# Shaping an antibody Fv against a HigA antidote protein

The starting design is an antibody Fv set against a largely helical, acidic face of a bacterial addiction module antidote protein of the HigA family.

Starting design: VH: EVQLVQSGAEVKKPGESLKISCKGSGYTFTYFGIAWVRQMPGKGLEWMGMIDPYIGLIRYSPSFQGQVTISADKSITTAYLQWSSLKASDTAMYYCARRIRKGGIALDYWGQGTLVTVSS VL: DIVMTQTPLSSPVTLGQPASISCRSSQSIVDSEGIIKLSWLQQRPGQPPRLLIYKLSNRFSGVPDRFSGSGAGTDFTLKISRVEAEDVGVYYCMQAYFYPWTFGGGTKVEIK

Target: MAHDLIELSTPGEVLKEEFLDPLGITSYALAKAIFVDPPRIASIIKGSRKITADTALRFSRFFGNSAGFWMNMQTRYDLETQEEEKHEDLSKIHLYHTAS

This is the structural model for those sequences.
């Protein structure tokens, strides 16, 4: 029968849905706790701003998980979405071959 | 077709260890979480916790924290629920369910259940 | 923990007649964007649960349109417009807003 495929969550959606909402933490409270301007957090949640290394380090201190957790999630999301968005262009690139 | 296939029924004695499995197929395993839900005989449903292999996150209900271990092996698309020392009160049906994040977070597909019986 | 209270405990219904199941949360389960984190599950006798409704009113794939969800505030309702024999089972509401996620106690629908 038909499959229900779920679109890949943005890192901001993960932040909101897996950390902020279930822990009862507002985006404003997070911003204040990690010493960043509230618009940074709001933009990450909307998906218009990436999680940078600076942000990942601050999240790591506050939530107690690794900075790598945040950076790997952002990197995987970017690769998977760019692969889909740019498939036609990328398919024109041929694997390099060495004479051997 | 999305399927969650759980390991078979278990009959155990108190103090024994146990690891039951939930194998996902028909979807990209790492894109969704797996929740574990207990149903004691004749009772309702209890959320035990979940693992999200995409983001590397594990959450436990406080009622089950320290009593079970939730894990996954992405290479064989399988989630696990494990006890180090079973009690008679662990006798129940255990379900795994796939967790969607977008769309308001729900448990959309469920395994067939694993009956665990613990008796002296 | 958010307590989810279902009524009635049992709902015997004549075939072809409507059924209505209530669920109440002990506190708001609406997120900052207005999304209501409420699902309904059906468990037929001897079967695992299955998803019927998520986000208050969205029917999951393959769920007949005789099932509908509604609510406001902390009060939620699942309706079956015309009960069929295959609708016998226990229905659960579930909130997925705060950890731990919690279920209602269940409502048994049966044919009288």
């Amino acid at each position: 029968m038909a499959h229900d495929l779920i679109e890949l969550s943005t890192p901001g959606e993960v932040l909101k849905e897996e950390f902020l909402d279930p822990l009862g933490i507002t985006s404003y409270a997070l911003a204040k706790a990690i010493f960043v301007d509230p618009p940074r957090i709001a933009s990450i949640i909307k998906g218009s701003r990436k999680i940078t290394a600076d942000t990942a380090l601050r999240f790591s201190r506050f939530f107690g998980n690794s900075a790598g957790f945040w950076m790997n999630m952002q990197t995987r999301y970017d690769l998977e979405t760019q692969e889909e968005e740019k498939h036609e262009d990328l398919s024109k690139i041929h694997l390099y071959h060495t004479a051997s | 077709e999305v399927q969650l296939v759980q390991s078979g029924a278990e009959v155990k004695k108190p103090g024994e260890s146990l690891k039951i499995s939930c194998k996902g197929s028909g979807y990209t395993f790492t894109y969704f979480g797996i929740a574990w839900v207990r149903q004691m005989p004749g009772k309702g449903l209890e959320w035990m916790g979940m693992i999200d292999p995409y983001i590397g996150l594990i959450r436990y209900s406080p009622s089950f924290q320290g009593q079970v271990t939730i894990s996954a092996d992405k290479s064989i698309t399988t989630a696990y629920l494990q006890w180090s020392s079973l009690k008679a009160s662990d006798t129940a049906m255990y379900y795994c369910a796939r967790r969607i994040r977008k769309g308001g977070i729900a448990l959309d597909y469920w395994g067939q259940g694993t009956l665990v019986t613990v008796s002296s | 923990d958010i307590v989810m209270t279902q009524t009635p405990l049992s709902s015997p219904v004549t075939l072809g007649q409507p059924a209505s199941i209530s669920c109440r949360s002990s506190q708001s389960i609406v997120d900052s964007e207005g999304i209501i984190k409420l699902s309904w599950l059906q468990q037929r006798p001897g079967q695992p649960p299955r998803l019927l409704i998520y986000k208050l009113s969205n029917r999951f794939s393959g769920v007949p349109d005789r099932f509908s969800g509604s609510g406001a505030g902390t009060d939620f309702t699942l309706k079956i417009s015309r009960v069929e024999a295959e609708d016998v089972g226990v229905y659960y509401c579930m909130q997925a807003y705060f950890y731990p996620w919690t279920f209602g106690g269940g409502t048994k629908v049966e044919i009288k």

Numbering is sequential along each chain, and binder residues are marked heavy or light. All structures are computer models, and the binding effects are predicted from them, not measured.

Heavy Ile55 rests on hydrophobic target Val14, Phe69 and Met73. In CDR-H3, heavy Arg99 and Arg101 form salt bridges with target Glu18, and heavy Lys102 pairs with target Glu13. The light chain covers target Lys16, Asp21 and Pro22.

## Heavy p.Arg101Asn / light p.Ser61Ile

Any binding penalty from these substitutions? Prediction: none, and no bonus either.

Heavy Asn101 gives up arginine's bonds to target Ser9 and Glu18, while light position 61 hardly participates. A new backbone hydrogen bond from heavy Gly103 to target Glu17 may compensate. The start remains the running best.

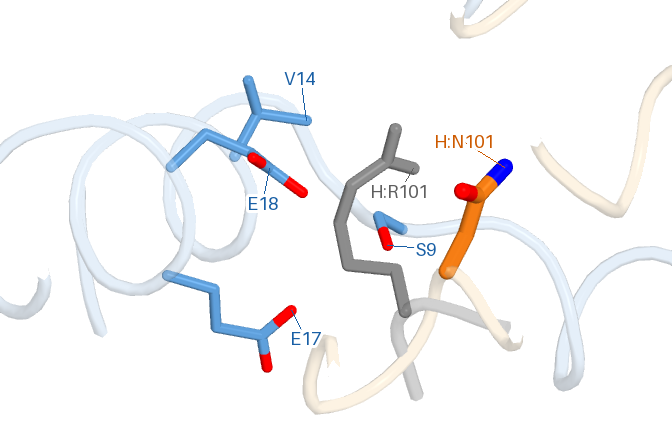
Heavy p.Arg101Asn, with the old side chain gray, the new one orange, and target Ser9, Val14, Glu17 and Glu18 blue. Each close-up shows one of several predicted models, with close polar atoms joined by dashes; only those that persist from model to model count as bonds in the text.

## Heavy p.Arg99Thr / heavy p.Arg101Thr

Does binding get worse or better with this mutant? Prediction: far worse, most likely.

Both salt-bridge partners of target Glu18 are removed. The mutant cannot be placed reliably, so its contacts are unknown, but that glutamate probably needs a positive neighbour.

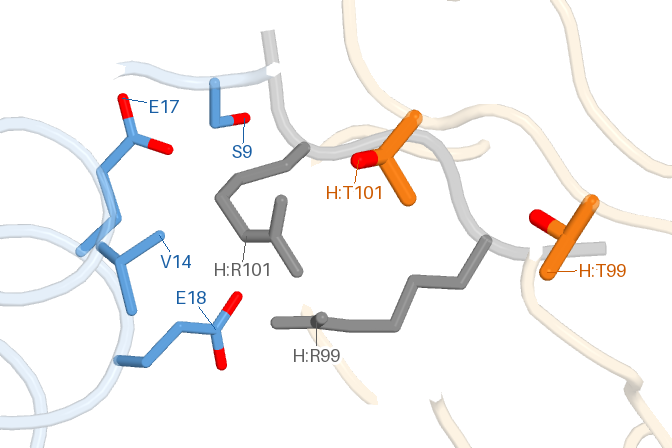
Heavy p.Arg99Thr / heavy p.Arg101Thr with target Ser9, Val14, Glu17 and Glu18.

## Heavy p.Arg99Lys / light p.Ser32Arg

Is binding lower or higher after these substitutions? Prediction: neither; essentially the same.

The pose shifts, yet heavy Lys99 keeps the salt bridge to target Glu18, suggesting that either positive side chain serves. Light position 32 merely goes from grazing target Lys16 to grazing target Ser27.

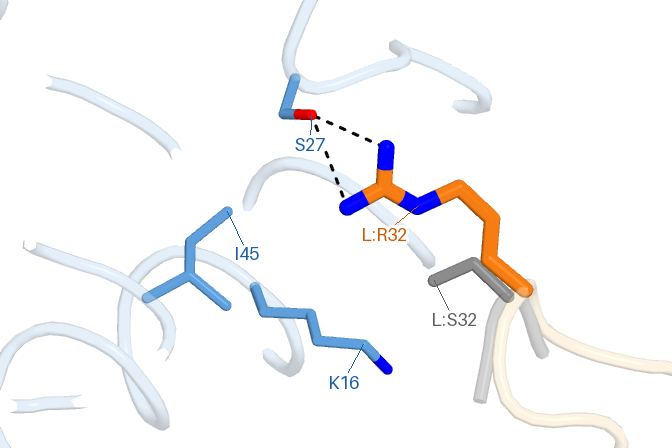
Light p.Ser32Arg with target Lys16, Ser27 and Ile45.

## Heavy p.Lys102Pro / light p.Tyr97Phe

Is the effect on affinity enhancing, neutral or detrimental? Prediction: neutral.

Heavy Pro102 trades lysine's salt bridge with target Glu13 for contact with target Glu18, perhaps offsetting the loss. Light Phe97 lies against target Asp21 as tyrosine does.

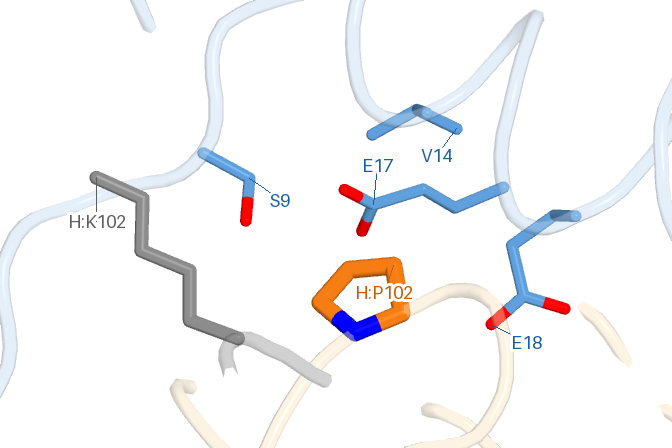
Heavy p.Lys102Pro with target Ser9, Val14, Glu17 and Glu18, the old binder overlaid on the new pose.

## Light p.Glu33Asp / light p.Tyr97Leu

Does this pair leave affinity unchanged? Prediction: no, it increases greatly.

Light Glu33 only leans on target Lys16, whereas the shorter aspartate forms a salt bridge with it. Light Leu97 still meets target Asp21, which gains a hydrogen bond from light Ser32, and heavy Gly103 bonds to target Glu17. Better polar pairing may explain the gain, though neither substitution can be credited alone. Both enter the running best.

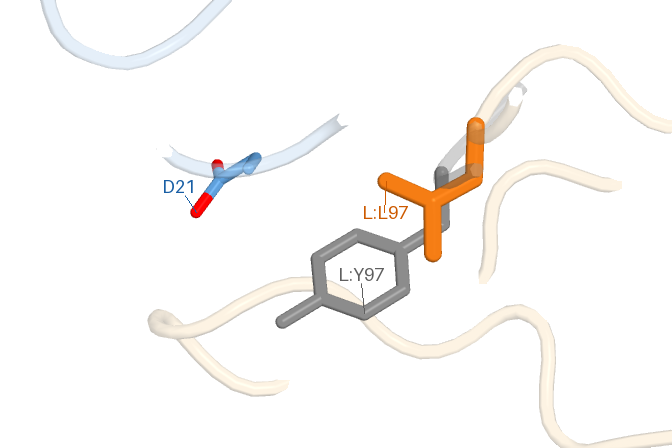
Light p.Tyr97Leu with target Asp21.

## Heavy p.Lys102His / light p.Asp31Asn

Any binding penalty from this pair? Prediction: yes, a penalty.

Heavy His102 replaces salt bridges to target Glu7 and Glu13 with a hydrogen bond to the latter. Light Asn31 relieves repulsion from target Asp21 but forfeits the bridge to target Lys16. The lost charge pairs seem to outweigh that relief.

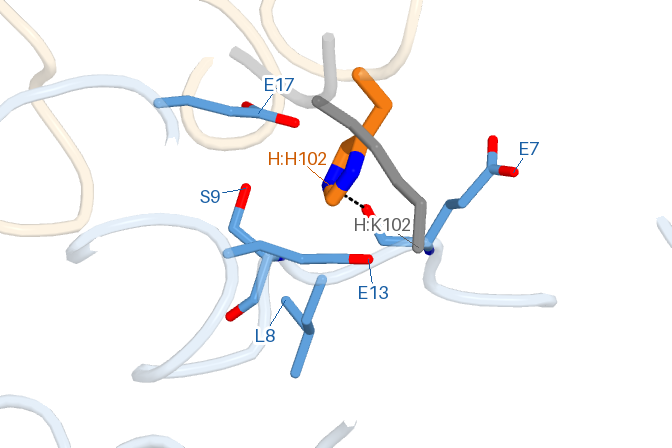
Heavy p.Lys102His with target Glu7, Glu13 and Glu17.

## Heavy p.Leu57Ile / light p.Ser32Arg

Can you tell whether binding gets worse or better here? Prediction: worse, most likely.

Heavy Ile57 adds contact with target Phe19 and Phe69. Light Arg32, however, loses serine's hydrogen bond to target Asp21 and lies against positive target Lys16. The starting design lacks that bond, which may be why it tolerates the same arginine.

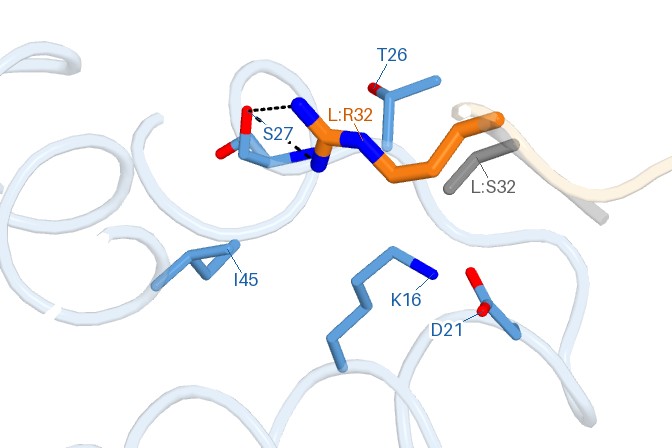
Light p.Ser32Arg with target Lys16, Asp21 and Ser27.

## Light p.Leu97Tyr / light p.Phe98Val

Is binding lower or higher in this mutant? Prediction: lower.

Light positions 97 and 98 still touch target Asp21 and Pro22, respectively. Heavy Gly103 loses its hydrogen bond while heavy Arg101 regains a salt bridge, so the contacts do not clearly explain the drop.

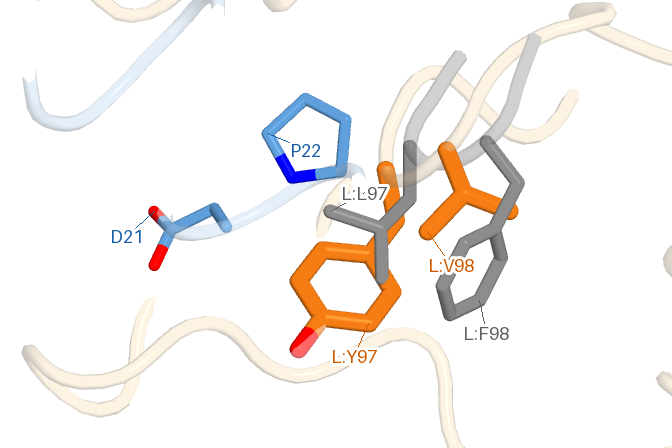
Light p.Leu97Tyr / light p.Phe98Val with target Asp21 and Pro22.

## Heavy p.Tyr31His / heavy p.Arg99Asn

How would you classify the effect on affinity: enhancing, neutral or detrimental? Prediction: detrimental.

Heavy His31 stays on target Leu8 and adds a hydrogen bond to target Glu80. Short, neutral heavy Asn99 no longer reaches target Glu18, and that missing salt bridge is the likelier cause.

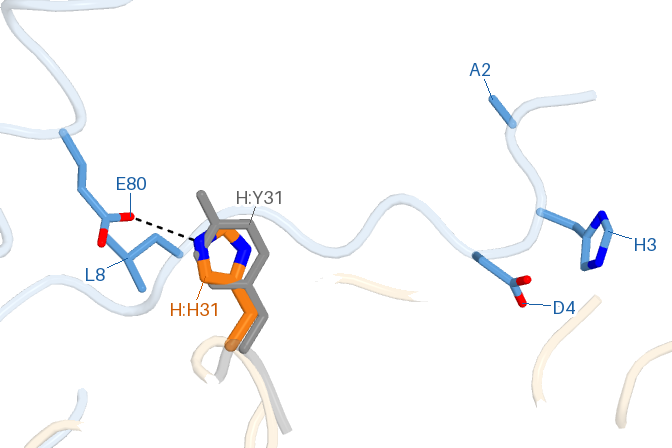
Heavy p.Tyr31His with target Asp4, Leu8 and Glu80.

## Heavy p.Thr28Arg / heavy p.Arg101Ser

Do these substitutions leave affinity intact? Prediction: yes, it is essentially intact.

In the running best, heavy Arg101 only brushes the target, and serine does likewise, so there seems little to lose. Heavy Thr28 skims target Asp4, and its replacement finds no lasting partner.

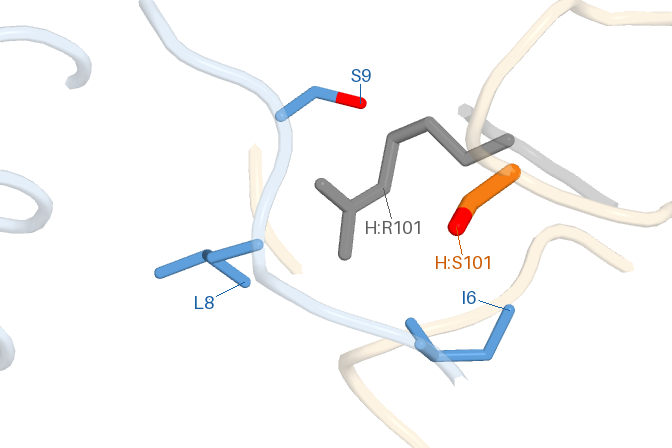
Heavy p.Arg101Ser with target Ile6, Leu8 and Ser9.

## Light p.Ser32His / light p.Asp33Gln

Any binding penalty in this mutant? Prediction: yes, there is one.

Light His32 preserves the hydrogen bond to target Asp21. Light Gln33 remains beside target Lys16 but, being uncharged, cannot form the salt bridge, which probably accounts for the penalty.

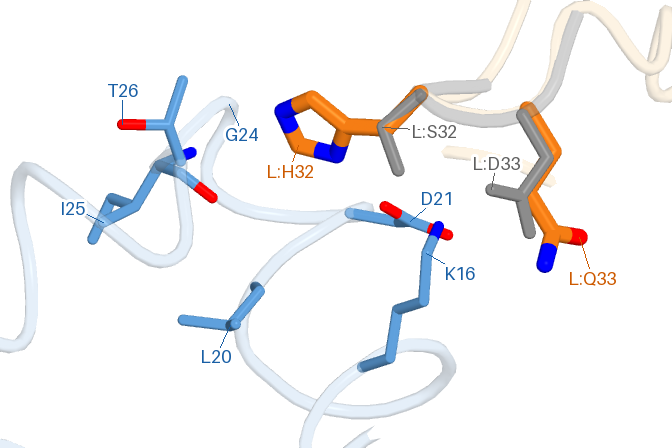
Light p.Ser32His / light p.Asp33Gln with target Lys16, Leu20 and Asp21.

## Heavy p.Tyr31Asp / heavy p.Lys102Pro

Does binding get worse or better with this pair? Prediction: much worse, most likely.

Heavy Asp31 loses contact with target Leu8 and brings negative charge toward an acidic surface. Heavy Pro102 drops the bridges to target Glu7 and Glu13, and the pose shifts. Since an earlier mutant tolerates this proline, the aspartate or the combination is the more plausible cause.

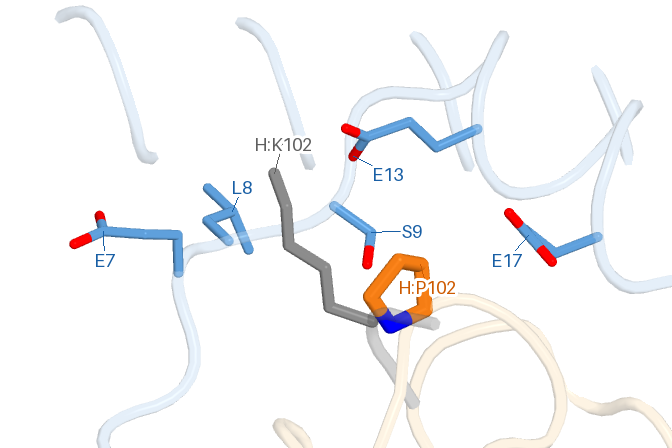
Heavy p.Lys102Pro with target Glu7, Ser9, Glu13 and Glu17.

## Heavy p.Tyr31Arg / heavy p.Ile100Arg

Is binding lower or higher after this pair? Prediction: higher.

Heavy Arg31 keeps contact with target Leu8 and forms a salt bridge with target Glu80. Where isoleucine has no lasting contact, heavy Arg100 meets target His3 and pairs with target Glu7. Both long, positive side chains appear to suit this acidic region, though their shares cannot be separated. Both join the running best.

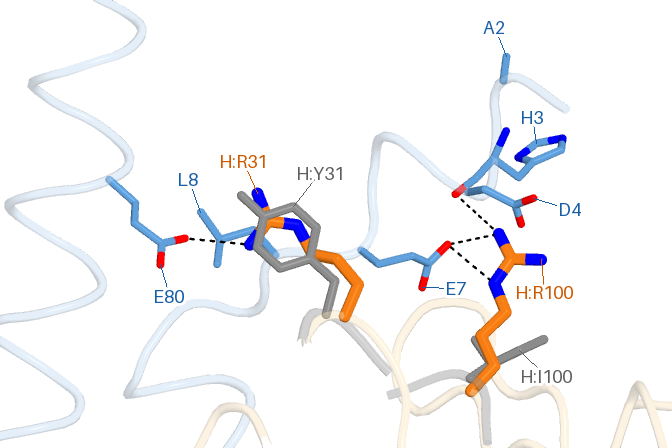
Heavy p.Tyr31Arg / heavy p.Ile100Arg with target His3, Glu7, Leu8 and Glu80.

## Heavy p.Ile55Leu / heavy p.Arg100Lys

Is this pair enhancing, neutral or detrimental for affinity? Prediction: neutral.

Heavy Leu55 covers the same hydrophobic patch as isoleucine. Heavy Lys100 lets go of target His3 but retains the bridge to target Glu7. Conserving the chemistry appears sufficient, and the running best stays as it is.

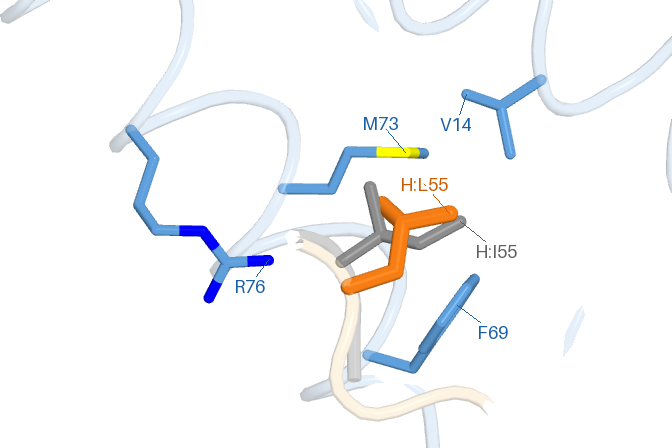
Heavy p.Ile55Leu with target Val14, Phe69, Met73 and Arg76.

## Heavy p.Leu57Arg / heavy p.Arg100Gln

Does this mutant keep its affinity intact? Prediction: no, affinity drops sharply.

No dependable placement emerges, so only the old contacts offer clues. Heavy Leu57 lies against target Glu18 and Phe69, where a long, charged arginine may fit poorly. Neutral heavy Gln100 cannot sustain a salt bridge with target Glu7.

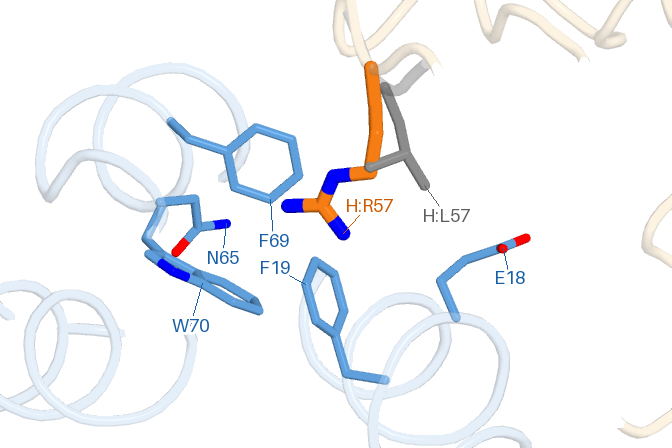
Heavy p.Leu57Arg with target Glu18, Phe19 and Phe69, the mutant overlaid on the earlier design's pose.

## What this target wants from a binder

The overall best carries heavy p.Tyr31Arg / heavy p.Ile100Arg / light p.Glu33Asp / light p.Tyr97Leu. Its interface is modelled with confidence, and it is predicted to bind far better than the start.

Final design: VH: EVQLVQSGAEVKKPGESLKISCKGSGYTFTRFGIAWVRQMPGKGLEWMGMIDPYIGLIRYSPSFQGQVTISADKSITTAYLQWSSLKASDTAMYYCARRRRKGGIALDYWGQGTLVTVSS VL: DIVMTQTPLSSPVTLGQPASISCRSSQSIVDSDGIIKLSWLQQRPGQPPRLLIYKLSNRFSGVPDRFSGSGAGTDFTLKISRVEAEDVGVYYCMQALFYPWTFGGGTKVEIK

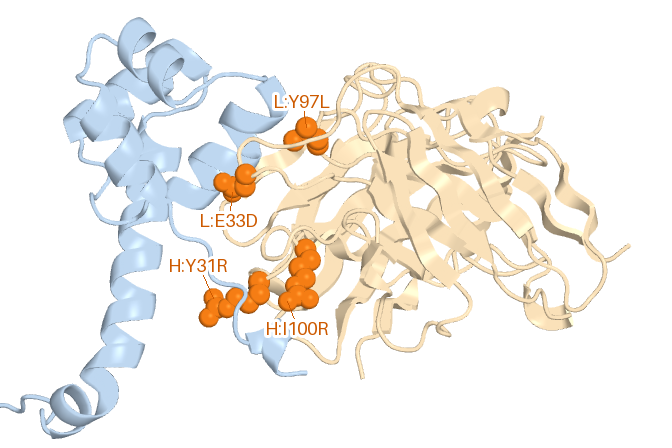
The final complex, with the target pale blue, the binder pale orange, and side chains that differ from the start as orange spheres.

The predictions favor long, positive side chains facing the target's glutamates: heavy Arg31 for target Glu80, heavy Lys102 for target Glu13, and arginine or lysine at heavy 99 and 100 for target Glu18 and Glu7, respectively. Heavy 101 is more forgiving while heavy Arg99 remains. Around target Phe69, they favor isoleucine or leucine at heavy 55 and leucine at heavy 57.

On the light chain, they favor Asp31 and Asp33 near target Lys16, Ser32 and Leu97 at target Asp21, and Phe98 against target Pro22.

They argue against neutralizing heavy 99 or light 33, putting an acid at heavy 31, or placing a charge at heavy 57. Because the substitutions all come in pairs, each single-position preference remains an inference.